# Antibody contacts on a Clostridium glycosyltransferase

## The starting interface

The starting design is an antibody Fv that sits against a glycosyltransferase family A protein from Clostridium through its heavy-chain loops. All structures and binding outcomes here come from calculation, not experiment.

Target sequence, possibly one domain of the protein: MNYIEKALVSFICWNRAGLNARNLNALLKSTDDFELYIIDSNSSDDTWEFIKTLNDKRIKEIKKFDLNRGCAYAINYIMSKRKSNFFSFR

Starting design: VH: EVQLVESGGVVVQPGGSLRLSCAASGFTFEAYIMSWVRQAPGKGLEWVSLIYPDGDQIYYADSVKGRFTISRDNSKNSLYLQMSSLRAEDTALYYCASVRVGYTGRRTFFLHVWGKGTTVTVSS VL: DIQMTQSPSSLSASVGDRVTITCQASQVISTYLNWYQQKPGKAPKLLIYDATSLHTGVPSRFSGSGSGTDFTFTISSLQPEDIATYYCQQTRSYPWTFGPGTKVDIK

This is the structural model for those sequences.
């Protein structure tokens, strides 16, 4: 299979809204072309409020989970979305 | 407790300059869009300006463009309004406010937390 | 710029009355409209966002309706604590603009 995808960036976070804001703002200042998925693993602080302000075309999905299920679950969620998208080419 | 406290309002002469400050506490300031809104004595509300969390996305009302500069210092949890070339019609109570984003399939915006305001009087 | 108008400019009603305030935009704004309550000497308080959505903690006697250019705000049963000036606000485009306000008093 000769399909080549853009770089995938996953940003998985739980709490620490200030750090998340600084890191995401810095990431989005880059001119690089990538697909970005942002997962909030059920933060209780202002993390989700900040994520909702972001308006960049490279952001493919923002998602807040109802429970903190850890990094591995979030990565699997993102990967399942990409596999589903590949089926549409058949 | 979530608070916004404005300061710097005084009586100034027409053509003068003034800097307003807003100190935020009780929430993660750098996560929010911040705005200034003013209200002339006995009059309605007028939106003045807002600034995004990144500090680079900035918008102004037409009545203040070129005369007012909004800025923020996220390390100090502070919002600022530098005013110059002040006119009598700039006389008002100036509120600092946070903007929340509603997410109903698209982004919507509303002013959520407000300070008590600081009074600017432009008078000869 | 989008101009906002409100009707009436003031009203008086009895406790328990249904109160209706209208707001009109000079251009189509879809549902990008908020309603605020301001009591004398206080900062405004959000009641309704996105034309119809009740903000958390706001009593259910308050409601909003409309889309496009014509919007309605209703207090189903006026209470003494509802004495205030009410403002609509569009957020469809910059500059954001408020209506001139409607003062609500009790008879």
């Amino acid at each position: 299979m000769n399909y080549i995808e853009k770089a995938l960036v996953s940003f998985i976070c739980w709490n620490r809204a200030g750090l998340n804001a600084r890191n995401l703002n810095a990431l989005l200042k880059s001119t690089d072309d990538f697909e970005l998925y942002i997962i909030d693993s059920n933060s209780s602080d202002d993390t989700w409020e900040f994520i909702k302000t972001l308006n960049d075309k490279r952001i493919k999905e923002i998602k807040k989970f109802d429970l903190n299920r850890g990094c591995a679950y979030a990565i699997n969620y993102i990967m399942s979305k990409r596999k589903s998208n590949f089926f549409s080419f058949r | 407790e979530v608070q916004l406290v404005e300061s710097g309002g005084v009586v100034v002469q027409p053509g003068g300059s003034l800097r307003l400050s807003c100190a935020a506490s009780g929430f993660t300031f750098e996560a929010y869009i911040m705005s200034w809104v003013r209200q002339a004595p006995g009059k309605g509300l007028e939106w003045v300006s807002l600034i995004y969390p990144d500090g680079d996305q900035i918008y102004y009302a037409d009545s203040v463009k070129g005369r007012f500069t909004i800025s923020r210092d996220n390390s100090k949890n502070s919002l600022y309004l530098q005013m110059s070339s002040l006119r009598a019609e700039d006389t008002a109570l100036y509120y600092c406010a946070s903007v929340r984003v509603g997410y109903t399939g698209r982004r919507t915006f509303f002013l959520h937390v407000w300070g008590k305001g600081t009074t600017v009087t432009v008078s000869s | 710029d989008i101009q906002m108008t409100q009707s009436p400019s003031s009203l008086s009603a009895s406790v328990g009355d249904r109160v209706t305030i209208t707001c009109q935009a000079s251009q189509v704004i879809s549902t990008y409209l908020n309603w605020y309550q301001q009591k004398p000497g206080k900062a405004p308080k959000l009641l309704i966002y996105d034309a119809t959505s009740l903000h958390t903690g706001v009593p259910s006697r308050f409601s909003g309706s409309g889309s496009g250019t014509d919007f309605t705000f209703t207090i189903s049963s006026l209470q003494p604590e509802d004495i205030a000036t009410y403002y609509c606000q569009q957020t469809r485009s910059y500059p954001w603009t408020f209506g001139p306000g409607t003062k609500v008093d009790i008879k």

HC and LC mark the antibody's heavy and light chains, each numbered sequentially rather than by an antibody scheme.

In CDR-H1, HC T28 and Y32 hydrogen-bond to target D46, HC E30 forms a salt bridge with target R22, and HC A31 and I33 rest on target F50 and T53, respectively. In CDR-H2, HC P53 also meets target F50, while HC D56 pairs with target K29. CDR-H3 gathers around target K52. Each step changes the working design, the best so far.

## The loops around target D46, F50 and K52

Step 1 combines HC P53L and Y103S, and is predicted to bind far more weakly. Beforehand, the proline lies against target F50 and the CDR-H3 tyrosine against target K52 and I62. The variant cannot be placed reliably, so its contacts are unknown, but losing either ring could spoil the fit.

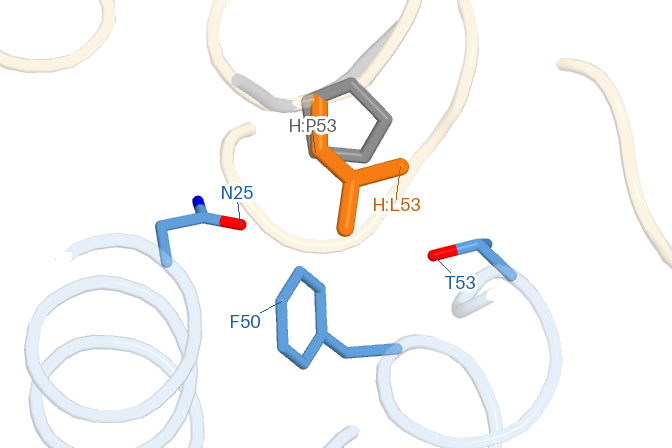
HC P53L overlaid on the earlier pose, with the old side chain gray, the new one orange and target N25, F50 and T53 blue. Only one of the repeated predictions is pictured each time, with dashes for its possible hydrogen bonds; the text goes by what most predictions agree on, which may be fewer bonds.

With HC T28R, Y32N and P53M, step 2 is expected to bind much more weakly. These swaps replace the side chains that hydrogen-bond to target D46, along with the proline at target F50. No dependable pose emerges. Arginine could attract the aspartate, but may be too long to reproduce threonine's close fit.

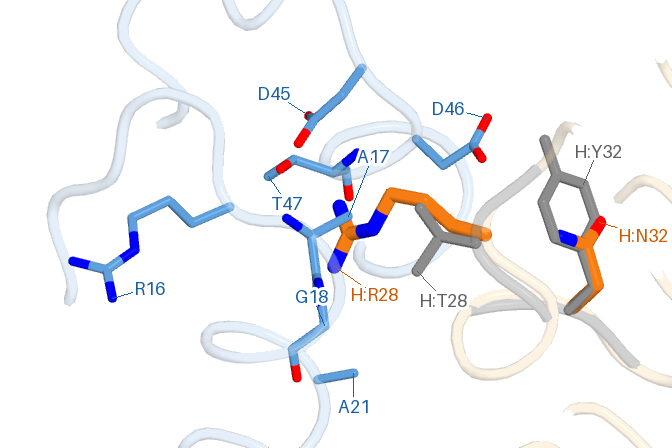
HC T28R and Y32N on the earlier pose, near target R16, A17, D45 and D46.

HC I33Y and Y103H, in step 3, weaken predicted binding sharply. A larger residue replaces the isoleucine at target T53, and a smaller, more polar ring replaces the tyrosine at target K52 and I62. Crowding and lost packing are both plausible, though the new arrangement is uncertain.

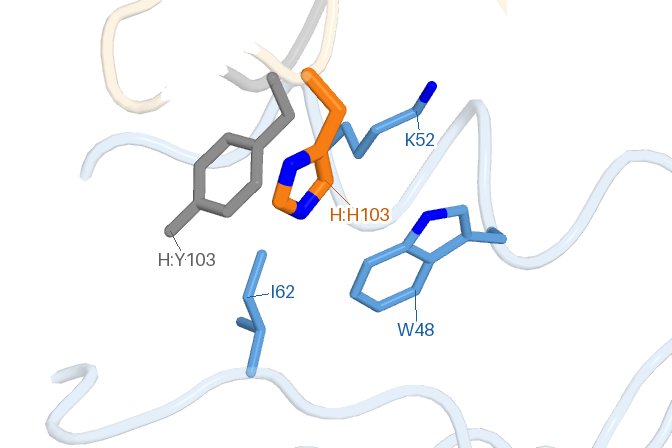
HC Y103H on the earlier pose, beside target W48, K52 and I62.

Step 4 makes HC A31S, Y52I and Y103M, and is also predicted to bind far more weakly. HC Y52 only grazes target T53 beforehand, whereas HC A31 and Y103 make steady contacts. A hydroxyl beside target F50 or a flexible methionine at target K52 might fit less well, but there is no reliable structure to check.

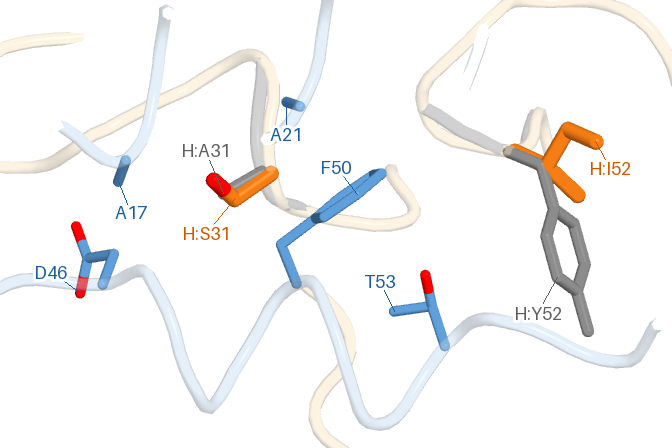
HC A31S and Y52I on the earlier pose, near target A17, F50 and T53.

For HC T28P, E30S and V101Y in step 5, modelled binding is much weaker. The original residues bond to target D46, R22 and K52, respectively, the valine through its backbone. The new contacts are unresolved. Proline cannot donate a hydrogen bond, serine cannot form a salt bridge and tyrosine needs more room, so any of them could contribute.

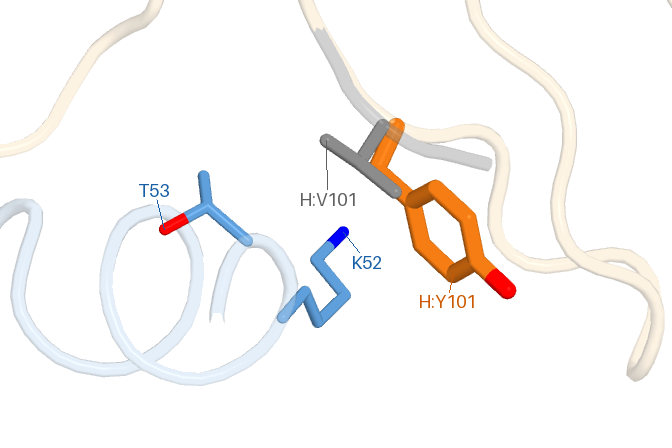
HC V101Y on the earlier pose, with target K52 and T53.

Step 6 pairs HC F27P with V101I and is predicted to bind far more weakly. HC F27 only brushes target D46, while HC V101 nestles against target K52 and T53. With no trustworthy placement, a proline-induced bend in CDR-H1 and crowding by isoleucine both remain guesses.

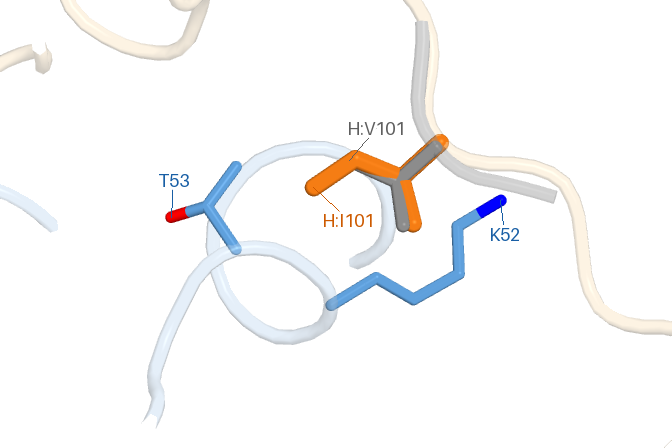
HC V101I on the earlier pose, with target K52 and T53.

HC Y52H, Y103L and R107H give step 7 a large fall in predicted binding. The swaps alter a glancing contact with target T53, the ring against target K52 and I62, and the arginine reaching target N55. The variant's position is unclear, and its shorter side chains may fail to span those distances.

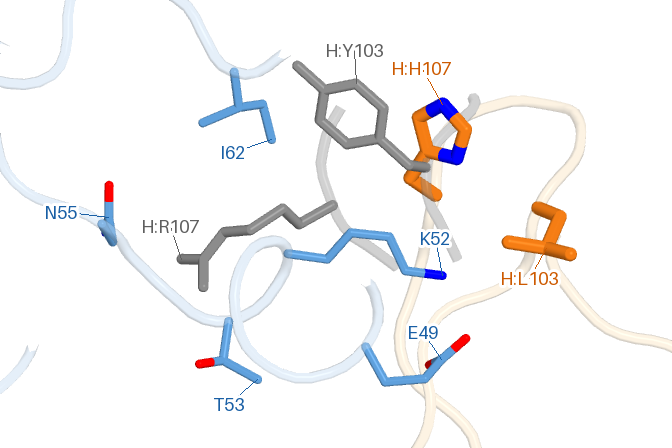
HC R107H and Y103L on the earlier pose, near target K52, N55 and I62.

## The polar contacts at target D46, K29 and N55

Step 8, HC Y32K with D56F, is predicted to bind about as tightly as the working design. Lysine turns the hydrogen bond to target D46 into a salt bridge and still touches target E49. Phenylalanine gives up the bridge to target K29 and finds no lasting partner. Elsewhere, HC V101 gains a backbone hydrogen bond to target E49, and HC R100 is no longer close to the like charge of target K52. Gains and losses may cancel, and neither swap is kept.

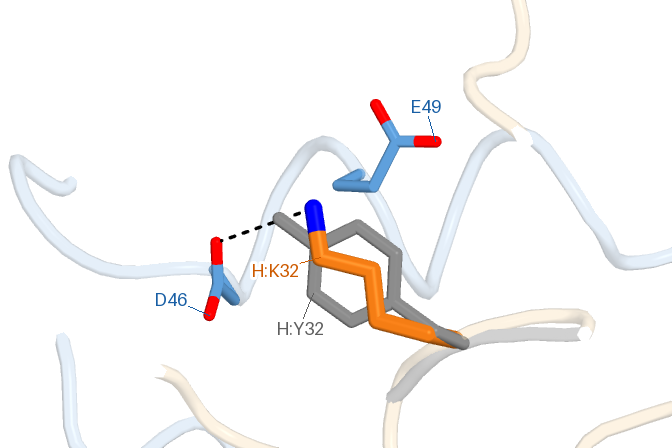
HC Y32K with target D46 and E49.

In step 9, HC P53R and R107Q yield a variant expected to bind much more weakly. A long, charged residue replaces the compact ring at target F50, while the residue at target N55 loses length and charge. Either could be unsuitable, and the pose is too uncertain to decide.

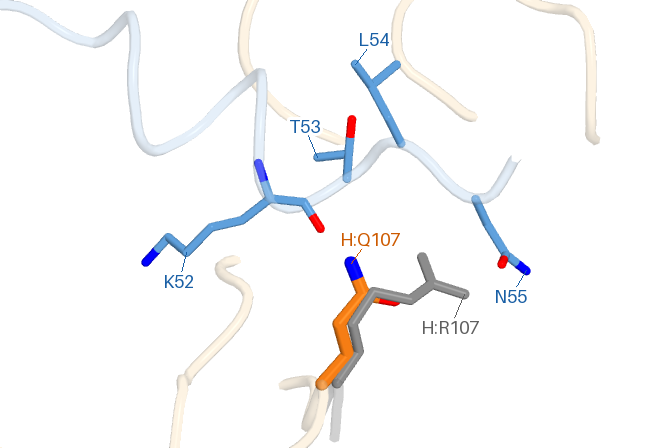
HC R107Q on the earlier pose, beside target K52, T53, L54 and N55.

Step 10 introduces HC I33Y and R107Y, and predicted binding drops steeply. The old side chains touch target T53 and N55, respectively, where broad rings may be hard to accommodate. No clear binding mode results, and the starting design remains the working design.

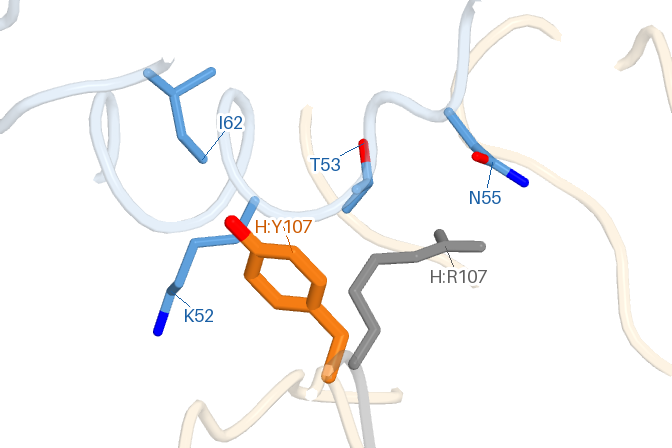
HC R107Y on the earlier pose, near target K52, T53, N55 and I62.

## The helical surface at target A21 and F50

Step 11, HC D54F with R100K, is predicted to bind more tightly. Where the CDR-H2 aspartate only skims target N25, phenylalanine lies across target A21, R22, N25 and F50, plausibly burying nonpolar surface on both helical stretches. Lysine in CDR-H3 still touches target E49, but has neither arginine's salt bridge there nor its close approach to positive target K52. The bridge from HC D56 to target K29 also disappears. The ring is an appealing explanation, but its effect is not isolated. Both swaps enter the working design.

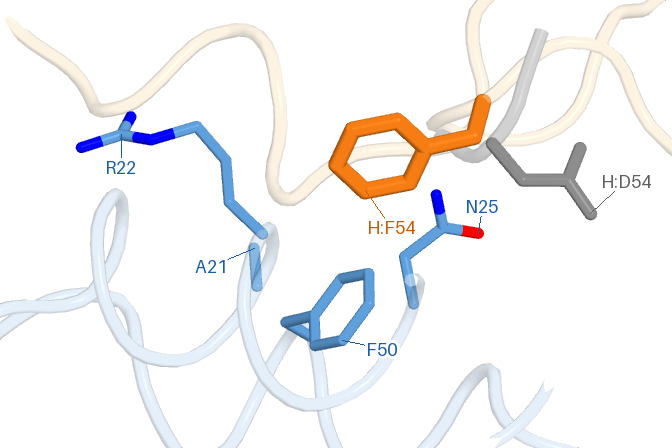
HC D54F with target A21, R22, N25 and F50.

HC A31Y, Y32D and Y52T make step 12 bind far more weakly in the prediction. The old residues meet target F50, the acidic pair D46 and E49, and T53, respectively, with HC Y52 now in firmer contact. The variant has no credible placement. Aspartate may repel the acidic pair, and tyrosine may overfill alanine's space, so the loss has several possible sources. These swaps are dropped.

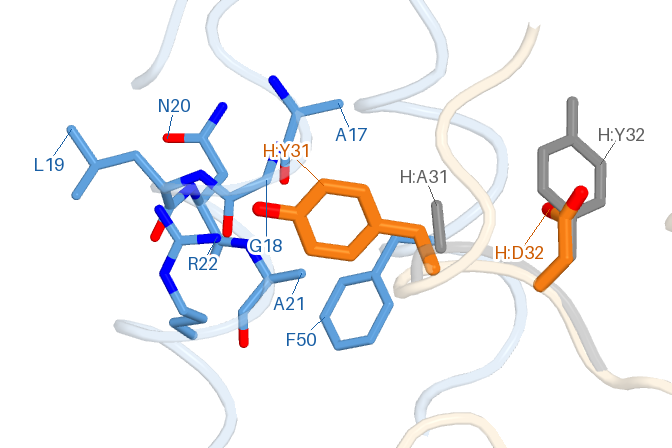
HC A31Y and Y32D on the earlier pose, near target A17, G18, A21, R22 and F50.

## CDR-H2 and the surroundings of the interface

Step 13 combines HC F110W with LC H55Q and S93D, and is expected to bind more tightly. These positions, in CDR-H3, CDR-L2 and CDR-L3, make no persistent target contact before or after, so contacts do not explain the gain. An effect on loop support is possible. All three swaps carry forward.

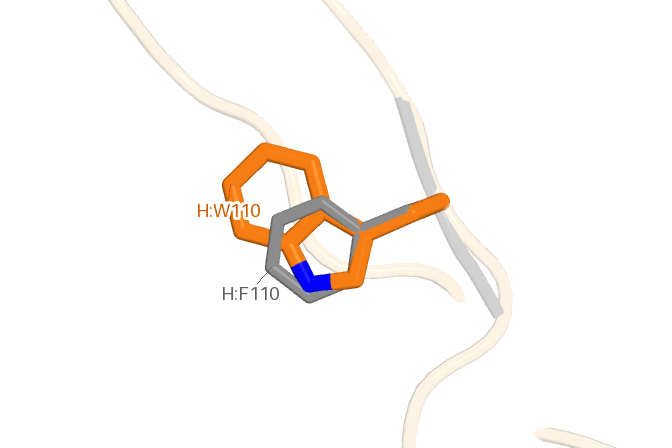
HC F110W, with no target residue near enough to draw.

With HC Y52W and P53S, step 14 is predicted to bind much more weakly. Tryptophan meets target N55, replacing tyrosine's once again faint contact with target T53. Serine retains target F50 but loses target T53, which the proline now also touches. Lost packing or a looser CDR-H2 may be responsible, and the working design stands.

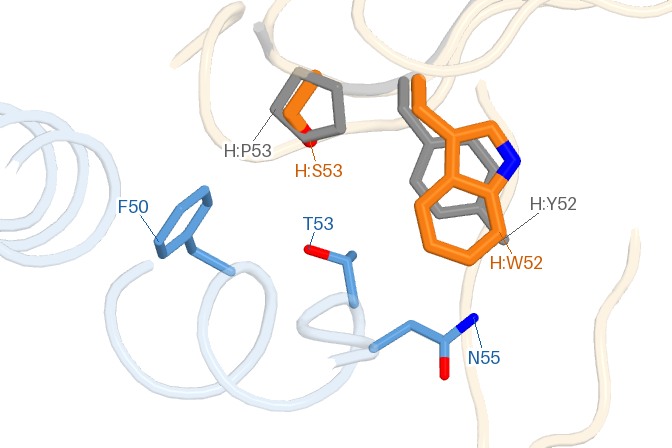
HC P53S and Y52W with target F50, T53 and N55.

HC D56N and V99I, in step 15, tighten predicted binding. Neither the CDR-H2 position nor the CDR-H3 position holds a steady target contact in either form, leaving the gain unexplained. Both swaps are kept.

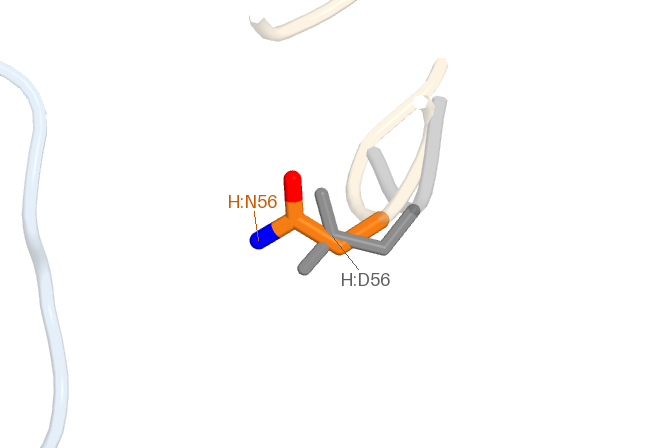
HC D56N, with no target residue close enough to show.

## The interface as a whole

The best design carries HC D54F, D56N, V99I, R100K and F110W, plus LC H55Q and S93D. It is predicted to bind far more tightly than the start, with moderate confidence in the modelled interface.

Final design: VH: EVQLVESGGVVVQPGGSLRLSCAASGFTFEAYIMSWVRQAPGKGLEWVSLIYPFGNQIYYADSVKGRFTISRDNSKNSLYLQMSSLRAEDTALYYCASIKVGYTGRRTFWLHVWGKGTTVTVSS VL: DIQMTQSPSSLSASVGDRVTITCQASQVISTYLNWYQQKPGKAPKLLIYDATSLQTGVPSRFSGSGSGTDFTFTISSLQPEDIATYYCQQTRDYPWTFGPGTKVDIK

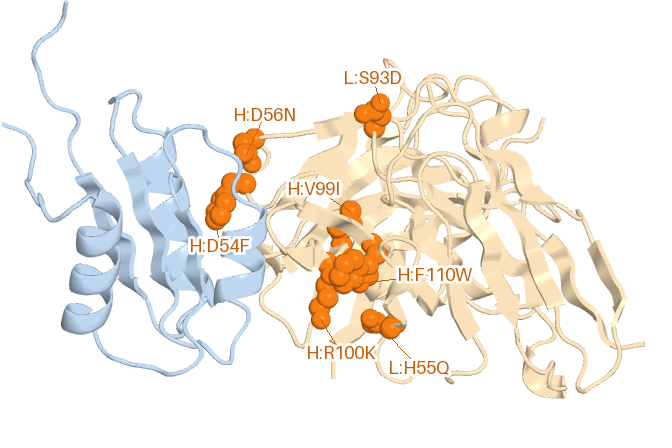
The final complex, with the target pale blue, the binder pale orange and side chains that differ from the start as orange spheres.

The predictions favor keeping CDR-H1 intact: hydrogen-bonding HC T28 and Y32 at target D46, acidic HC E30 at target R22, small HC A31 at target F50 and aliphatic HC I33 at target T53. Lysine appears tolerable in place of HC Y32. In CDR-H2, they favor rigid HC P53 at target F50 and T53, beside aromatic HC F54 across target A21, R22, N25 and F50. In CDR-H3, they favor compact HC V101 at target K52, aromatic HC Y103 over target K52 and I62, and long HC R107, which now hydrogen-bonds to the backbone of target K52 and L54.

The predictions disfavor added bulk at HC A31, I33 or V101, negative charge facing target D46 and E49, and replacement of HC Y52, P53, Y103 or R107. Each caution rests on combined swaps, so individual blame is uncertain. The salt bridges to target K29 and E49 appear dispensable, and the computed gains come from designs that preserve the central packing while changing the residues around it.